Client: What is the target, and where does the binder sit?

Consultant: It is a nucleoside 2-deoxyribosyltransferase from Bacillota. The binder, a nanobody, sits against a strand flanked by helices and by loops carrying charged residues.

Client: The target sequence is MKAYIGIKYHHDCRNRVIIEKISSILEGAGYETSCIIRDIEKWGSVTVTPNELMEITFKEIDSSNVVVIDVTEKGVGLGIESGYAYAKGIPVYIIAKKGSEISNTMLGISKKVLIYEQLEDIETMFNG

The starting nanobody is QVQLQESGGGLVQPGGSLRLSCAASGFTVRDYSMNWVRQAPGEGREWVSSIIGSGGATYYADSVKGRFTIARDNVKNTLYLLMDSLKSDDTAVYYCARAAIFELANMRYFDSWGQGTQVTVSS

Predicted structure:
């Protein structure tokens, strides 16, 4: 089982700890994880062209059993990734930190939505 | 401590209206999926309506669409169900319920429930 992780990119990688924690939780639930920021951009040490980035992104989503999109911080890329997954029939799981705004368009394409107080709450989306 | 308390049930004639309230404490209703569920005599539980997200997106079972309205007051931390054009088969105990995980019409994620309020629609 493979899970694609979508989350806001920051040039300074200030959310690296969050990405690593989400990855660890999903791996503990039995998923191999895919994350463009971690795996392709190598936390900013590798630059790819926008065309290459999106080609790789769509291939990673195509091979995934679920996409997990953190919408705590908004981004156009998250909408593109989520919409692509939805159109391909890949389940879209939305996660957002308590207090975050979740748009109606994201709700409309989601299979599950979790508003988390702490990242460990994500495990509950994969129970039973 | 998470608590939910329903009120506003009662006896009403067919075609009548009621407003149910659910006072919440120990959490903020805006941060959760908030739900109404009903249970008619001798029946299983039936999901009725949900409201989720800061924008207050609303969802309804087909059996109540156009007649029932879910609403919440984030200042009073209270959930409402406005019921119009009531029918005898709306007779049930109505519960409010909270969930951190929203999946449309799926009650398995409901983690806190009120005690319920009786609605009886009878001539």
């Amino acid at each position: 089982m493979k899970a694609y992780i979508g989350i806001k990119y920051h040039h300074d990688c200030r959310n690296r700890v969050i990405i690593e924690k989400i990855s660890s939780i999903l791996e503990g639930a039995g998923y191999e994880t895919s994350c463009i920021i971690r795996d392709i951009e190598k936390w900013g040490s590798v630059t790819v062209t926008p065309n290459e980035l999106m080609e790789i992104t769509f291939k990673e989503i195509d091979s995934s059993n679920v996409v997990v999109i953190d919408v705590t911080e908004k981004g156009v890329g998250l909408g593109i990734e989520s919409g692509y997954a939805y159109a391909k029939g890949i389940p879209v799981y939305i996660i957002a930190k308590k207090g975050s705004e979740i748009s109606n368009t994201m709700l409309g394409i989601s299979k599950k939505v979790l508003i988390y107080e702490q990242l460990e709450d994500i495990e509950t989306m994969f129970n039973g | 401590q998470v608590q939910l308390q329903e009120s506003g049930g009662g006896l009403v004639q067919p075609g009548g209206s009621l407003r149910l309230s659910c006072a919440a404490s120990g959490f903020t209703v805006r941060d959760y999926s908030m739900n109404w569920v009903r249970q008619a005599p001798g029946e299983g539980r039936e999901w009725v309506s949900s409201i989720i997200g800061s924008g207050g997106a609303t969802y309804y079972a087909d059996s109540v669409k156009g007649r029932f309205t879910i609403a919440r007051d984030n200042v009073k931390n209270t959930l409402y169900l406005l019921m119009d054009s009531l029918k005898s088969d709306d007779t049930a105990v109505y519960y409010c319920a909270r969930a951190a995980i929203f999946e449309l019409a799926n009650m398995r994620y409901f983690d806190s429930w009120g005690q319920g309020t009786q609605v009886t629609v009878s001539s």

How should I read the results?

Consultant: Every structure and binding effect here is a computer prediction, with nothing measured. Numbering runs sequentially along each chain, following no antibody scheme.

Client: Trial 1 is F102I. In the binder's CDR3, Phe102 rests against target Val113, and their backbones share a hydrogen bond. What does the mutation do to affinity?

Consultant: It lowers predicted affinity. The variant has no reliably modelled placement, but the smaller, beta-branched isoleucine may fit less well than the flat ring.

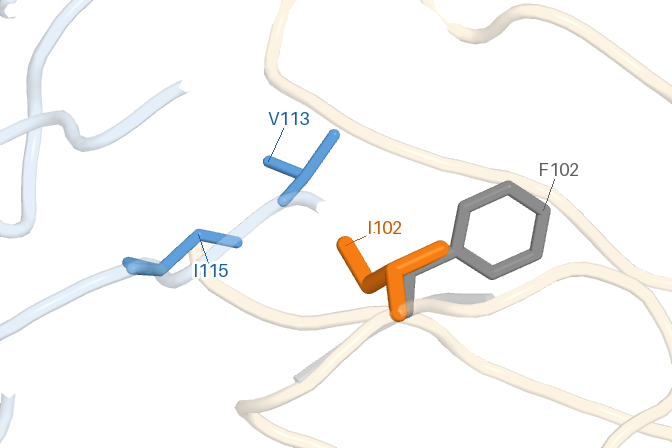
F102I beside target Val113 and Ile115, with the old side chain gray, the new one orange and target residues blue. Throughout, dashed lines are the polar contacts of just the one model drawn; only those that persist from model to model count as bonds in the text.

Client: Trial 2 pairs I101Y with Y109W. Binder Ile101 nestles among target Leu114, Thr124 and Met125, while binder Tyr109 lies against and hydrogen-bonds to target Lys112. Does the variant gain or lose affinity?

Consultant: It loses a great deal of predicted affinity, and its position is uncertain. Tyrosine could crowd a largely nonpolar patch, and tryptophan lacks Tyr109's hydroxyl, but the effects cannot be separated.

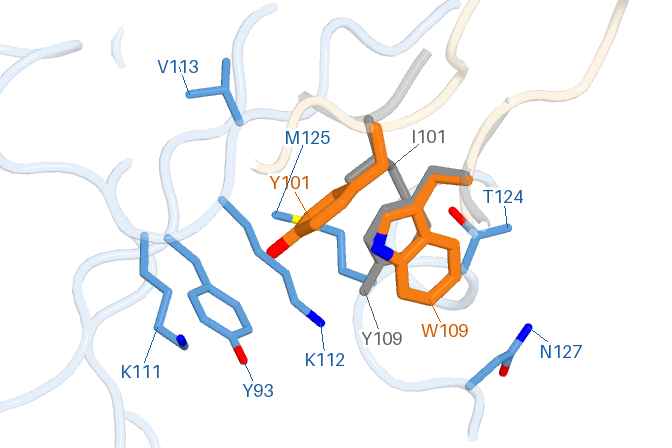
I101Y and Y109W overlaid on the earlier pose, near target Lys112, Thr124 and Met125.

Client: Trial 3 is R108P. Binder Arg108 hydrogen-bonds to the backbone of target Gly128 and sits near the similarly charged target Lys112. Does proline make the binder less effective?

Consultant: Yes, far less effective in the prediction, with no dependable pose. Proline removes the like charge, but it cannot donate that hydrogen bond and may distort CDR3.

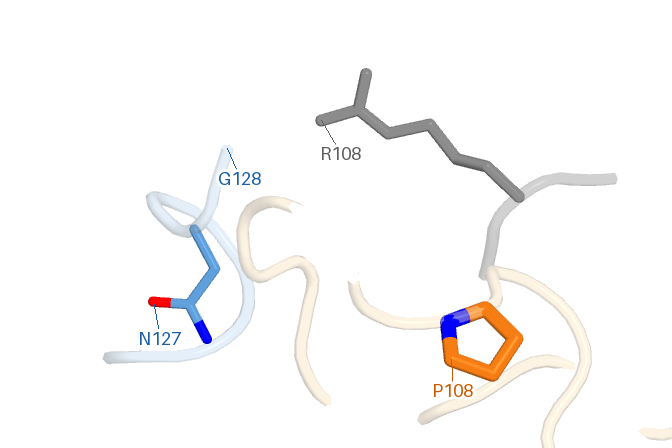
R108P overlaid on the earlier pose, near target Asn127 and Gly128.

Client: Trial 4 is G55R, at a CDR2 glycine with no consistent target contact. What is your verdict?

Consultant: Favourable; predicted binding goes up. Arg55 forms a salt bridge with target Glu101, so the gain probably comes from a long, positive side chain reaching an acid that glycine cannot. This variant becomes the current lead.

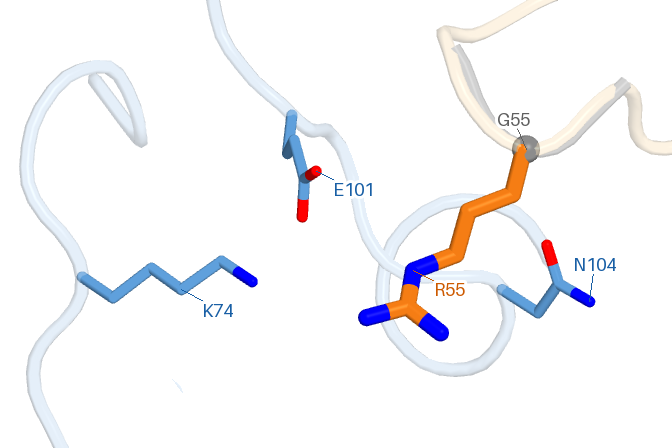
G55R with target Lys74, Glu101 and Asn104.

Client: Trial 5 combines F102S and E103Q. Binder Phe102 contacts target Val113, while binder Glu103 forms a salt bridge with target Lys111 and leans on target Lys112. What is the net effect?

Consultant: A large net loss in computed binding, leaving the contacts unresolved. Removing the aromatic ring, the negative charge or both could be responsible.

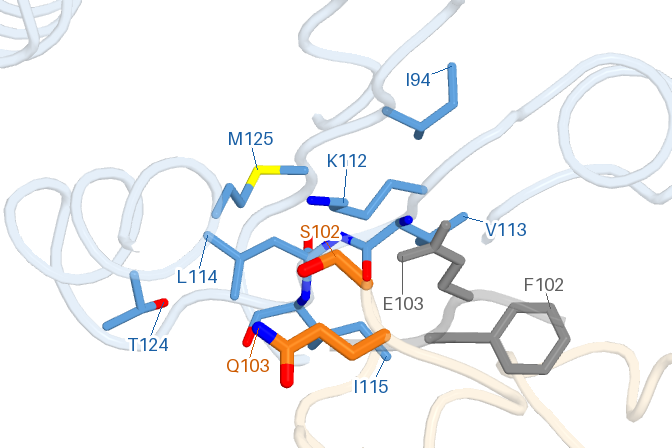
F102S and E103Q overlaid on the earlier pose, near target Lys112, Val113 and Ile115.

Client: Trial 6 brings Y59L and E103M. Binder Tyr59 only grazes target Leu107, and binder Glu103 pairs with target Lys111. What happens to affinity?

Consultant: Predicted affinity drops sharply, and no trustworthy pose emerges. Methionine cannot complement the target's lysines, which may matter, although Y59L could also contribute.

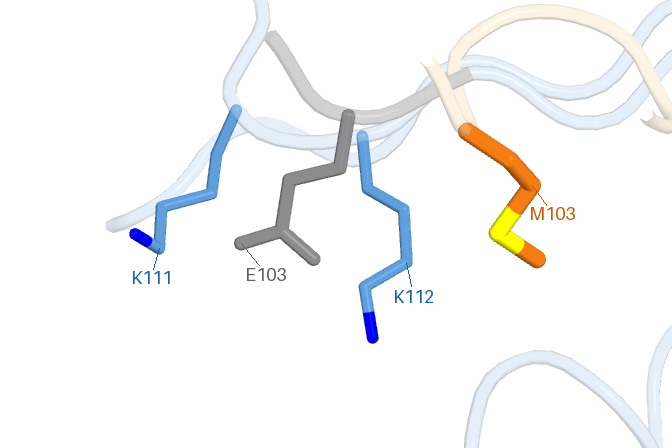
E103M overlaid on the earlier pose, beside target Lys111 and Lys112.

Client: Trial 7 is F102W, replacing the ring against target Val113. Is affinity gained or lost relative to the current lead?

Consultant: It is predicted to be lost. Trp102 keeps the backbone hydrogen bond to Val113 but no longer packs against that residue. With isoleucine also faring worse, phenylalanine's particular size and shape seem to matter.

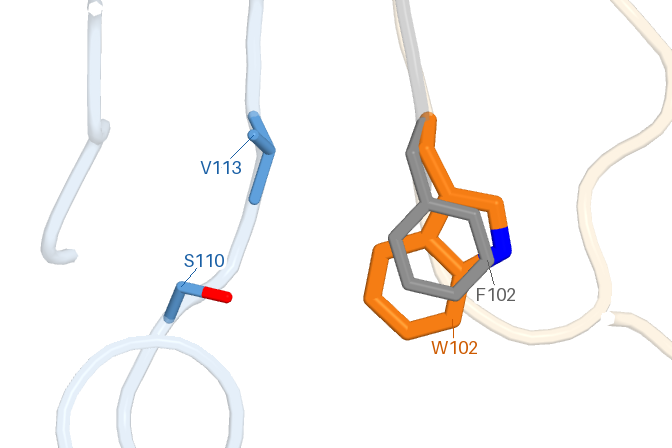
F102W with target Ser110 and Val113.

Client: Trial 8 is E103R alone, at the glutamate touching target Lys111 and Lys112. Is the binder less effective?

Consultant: Yes, it is expected to be much less effective. Its placement is unclear, but a positive charge beside two lysines is plausibly repelled. A preference for acid here would also fit the glutamine and methionine variants.

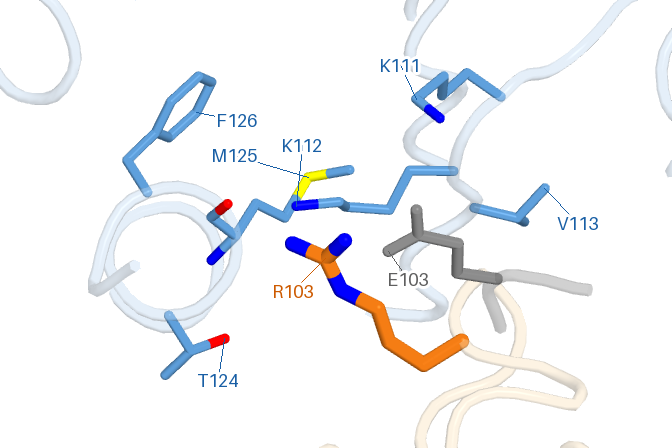
E103R overlaid on the earlier pose, near target Lys111, Lys112 and Met125.

Client: Trial 9 joins Y32H and I101L. Binder Tyr32 hydrogen-bonds to target Glu117, and binder Ile101 covers the patch around target Leu114. How do you judge them?

Consultant: Unfavourable; modelled binding falls steeply, without a reliable picture of the contacts. Histidine may fall short of Glu117, or leucine's different branching may suit the patch poorly.

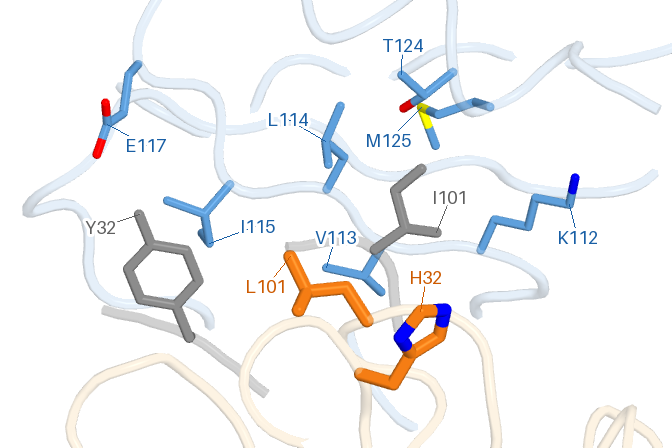
Y32H and I101L with target Leu114, Glu117, Thr124 and Met125.

Client: Trial 10 is A100G with F102L. Binder Ala100 and Phe102 make backbone hydrogen bonds to target Ile115 and Val113, respectively. Where does binding end up?

Consultant: At a large predicted net loss, with no settled pose. Glycine might loosen the segment that pairs with the target strand, while leucine might not reproduce the ring's packing.

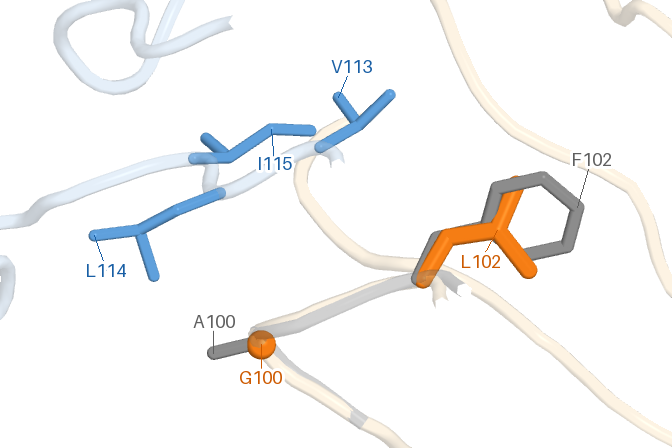
A100G and F102L along target Val113, Leu114 and Ile115.

Client: Trial 11 has D31N and S54N. Binder Asp31 lies against target Lys98, and binder Ser54 against target Glu101. What do they do to affinity?

Consultant: They greatly lower computed affinity, and the binding arrangement is uncertain. Losing the negative charge beside Lys98 is one possible cause, but this pair isolates neither mutation.

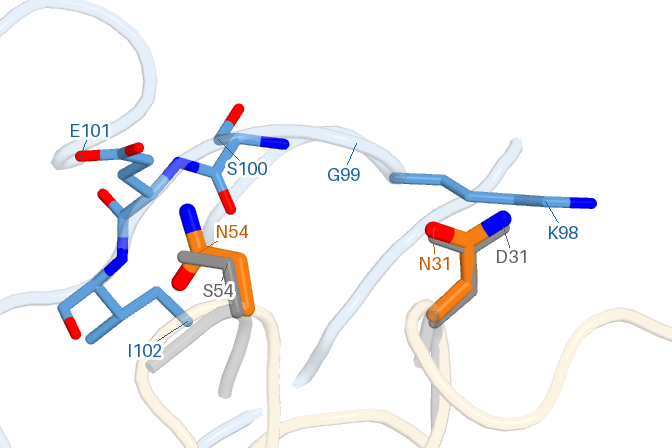
D31N and S54N overlaid on the earlier pose, near target Lys98 and Glu101.

Client: Trial 12 is L104I. Binder Leu104 makes no lasting contact with the target. Does this variant gain or lose affinity?

Consultant: It loses heavily in the prediction and cannot be placed with confidence. The contacts do not explain this; branching nearer the backbone might alter CDR3's shape.

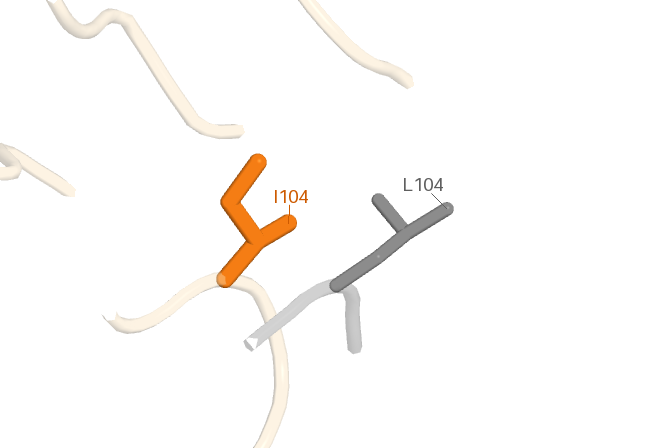
L104I overlaid on the earlier pose, with no target residue close enough to draw.

Client: Trial 13 combines S33V in CDR1 and M107I in CDR3. Neither original residue touches the target consistently. Do they make the binder less effective?

Consultant: No, it is predicted to be far more effective. Val33 just brushes target Ile115, binder Ile107 has no regular target contact, and binder Glu103 loses its salt bridge to target Lys111, so that bridge appears dispensable. The contacts hardly explain the gain, though either mutation might support the loops better. Both join G55R in the current lead.

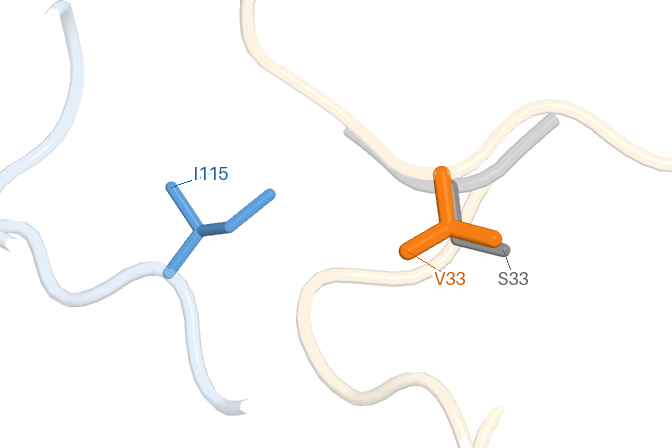
S33V beside target Ile115.

Client: Trial 14 is S54N with R55Y. In the current lead, Ser54 touches target Glu101, while Arg55 now only skims target Asn104. Your verdict?

Consultant: Neutral; predicted binding is about flat. Asn54 keeps the Glu101 contact and hydrogen-bonds to the backbone of target Ile102, while Tyr55 hydrogen-bonds to Glu101. This target loop seems to accept different polar partners. Neither mutation is carried forward.

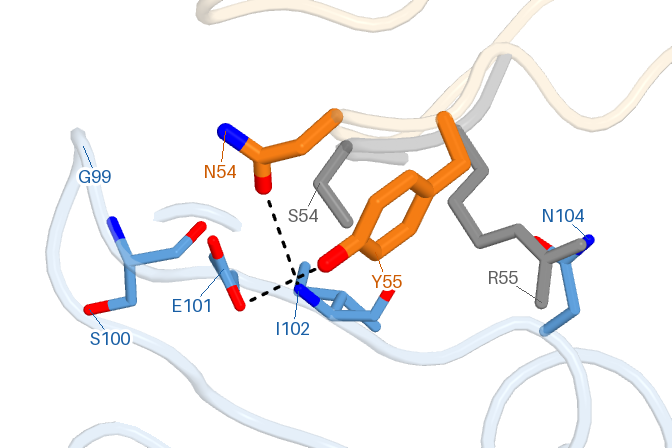
S54N and R55Y with target Glu101, Ile102 and Asn104.

Client: Trial 15 pairs D31Y and A57Q. Binder Asp31 meets target Lys98, and binder Ala57 lightly touches target Asn104 and Leu107. What is the net effect?

Consultant: A net loss in modelled binding, despite added contacts. Tyr31 rests on target Lys98 and Gly99, while Gln57 presses against Asn104 and Leu107 and hydrogen-bonds to the former. Both variants lacking Asp31 fare worse, suggesting its charge helps, but each carries a second mutation.

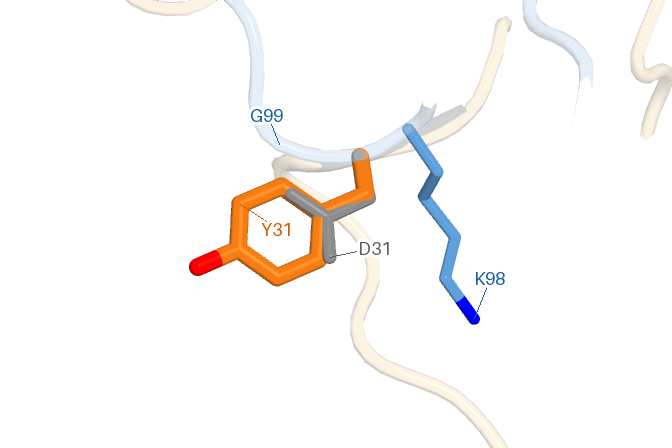
D31Y with target Lys98 and Gly99.

Client: Trial 16 is A100N with A105G. Binder Ala100 bonds through its backbone to target Ile115, and binder Ala105 has no stable target contact. What do these do to affinity?

Consultant: They raise predicted affinity, and both enter the current lead. Asn100 keeps the backbone bond, and Gly105 gains no steady contact, so the contacts leave the gain unexplained. Either mutation might help CDR3 adopt its bound shape.

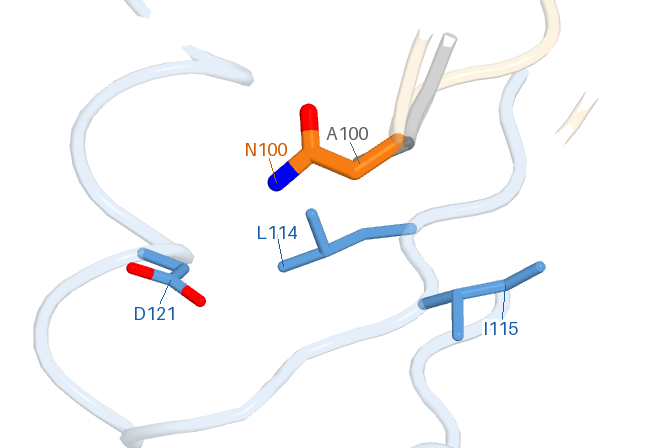
A100N with target Leu114, Ile115 and Asp121.

Client: Which design is best overall?

Consultant: The one carrying S33V, G55R, A100N, A105G and M107I. It is predicted to bind far better than the start, with a confidently modelled interface.

Its sequence is QVQLQESGGGLVQPGGSLRLSCAASGFTVRDYVMNWVRQAPGEGREWVSSIIGSRGATYYADSVKGRFTIARDNVKNTLYLLMDSLKSDDTAVYYCARANIFELGNIRYFDSWGQGTQVTVSS

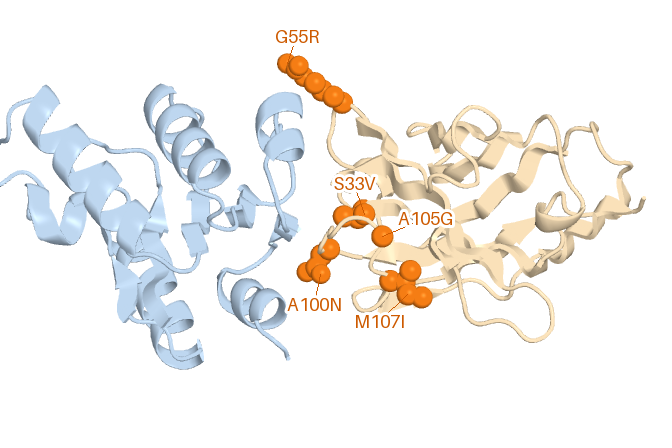
The final complex, with the target pale blue, the binder pale orange and side chains that differ from the start as orange spheres.

Client: What does this target want from a binder?

Consultant: The predictions favour a CDR3 that pairs with the target strand, through backbone bonds from binder Asn100 and Phe102 to target Ile115 and Val113. They favour closely fitting hydrophobic side chains there: Ile101 against target Leu114, Thr124 and Met125, and Phe102 against Val113. Binder Glu103 and Tyr109 supply an acid and a hydrogen-bonding ring beside target Lys112, while binder Arg108 reaches the target backbone, now at Asn127.

Around that core, they favour binder Asp31 and Tyr32 against target Lys98, and nonpolar Ile52 against target Leu107, Val113 and Ile115. Binder position 55 suits a partner for target Glu101; the final Arg55 makes that salt bridge despite nearby target Lys74. Binder Val33 with Ile107, and Asn100 with Gly105, are supported only as pairs.

Client: And what should I avoid?

Consultant: In the binder, the predictions disfavour isoleucine or tryptophan at 102, arginine at 103, isoleucine at 104 and proline at 108. Replacing Ile101 or Asp31 also looks risky, though that evidence comes from paired mutations. Extra contacts alone do not ensure better predicted binding, and residues that scarcely meet the target can still matter greatly.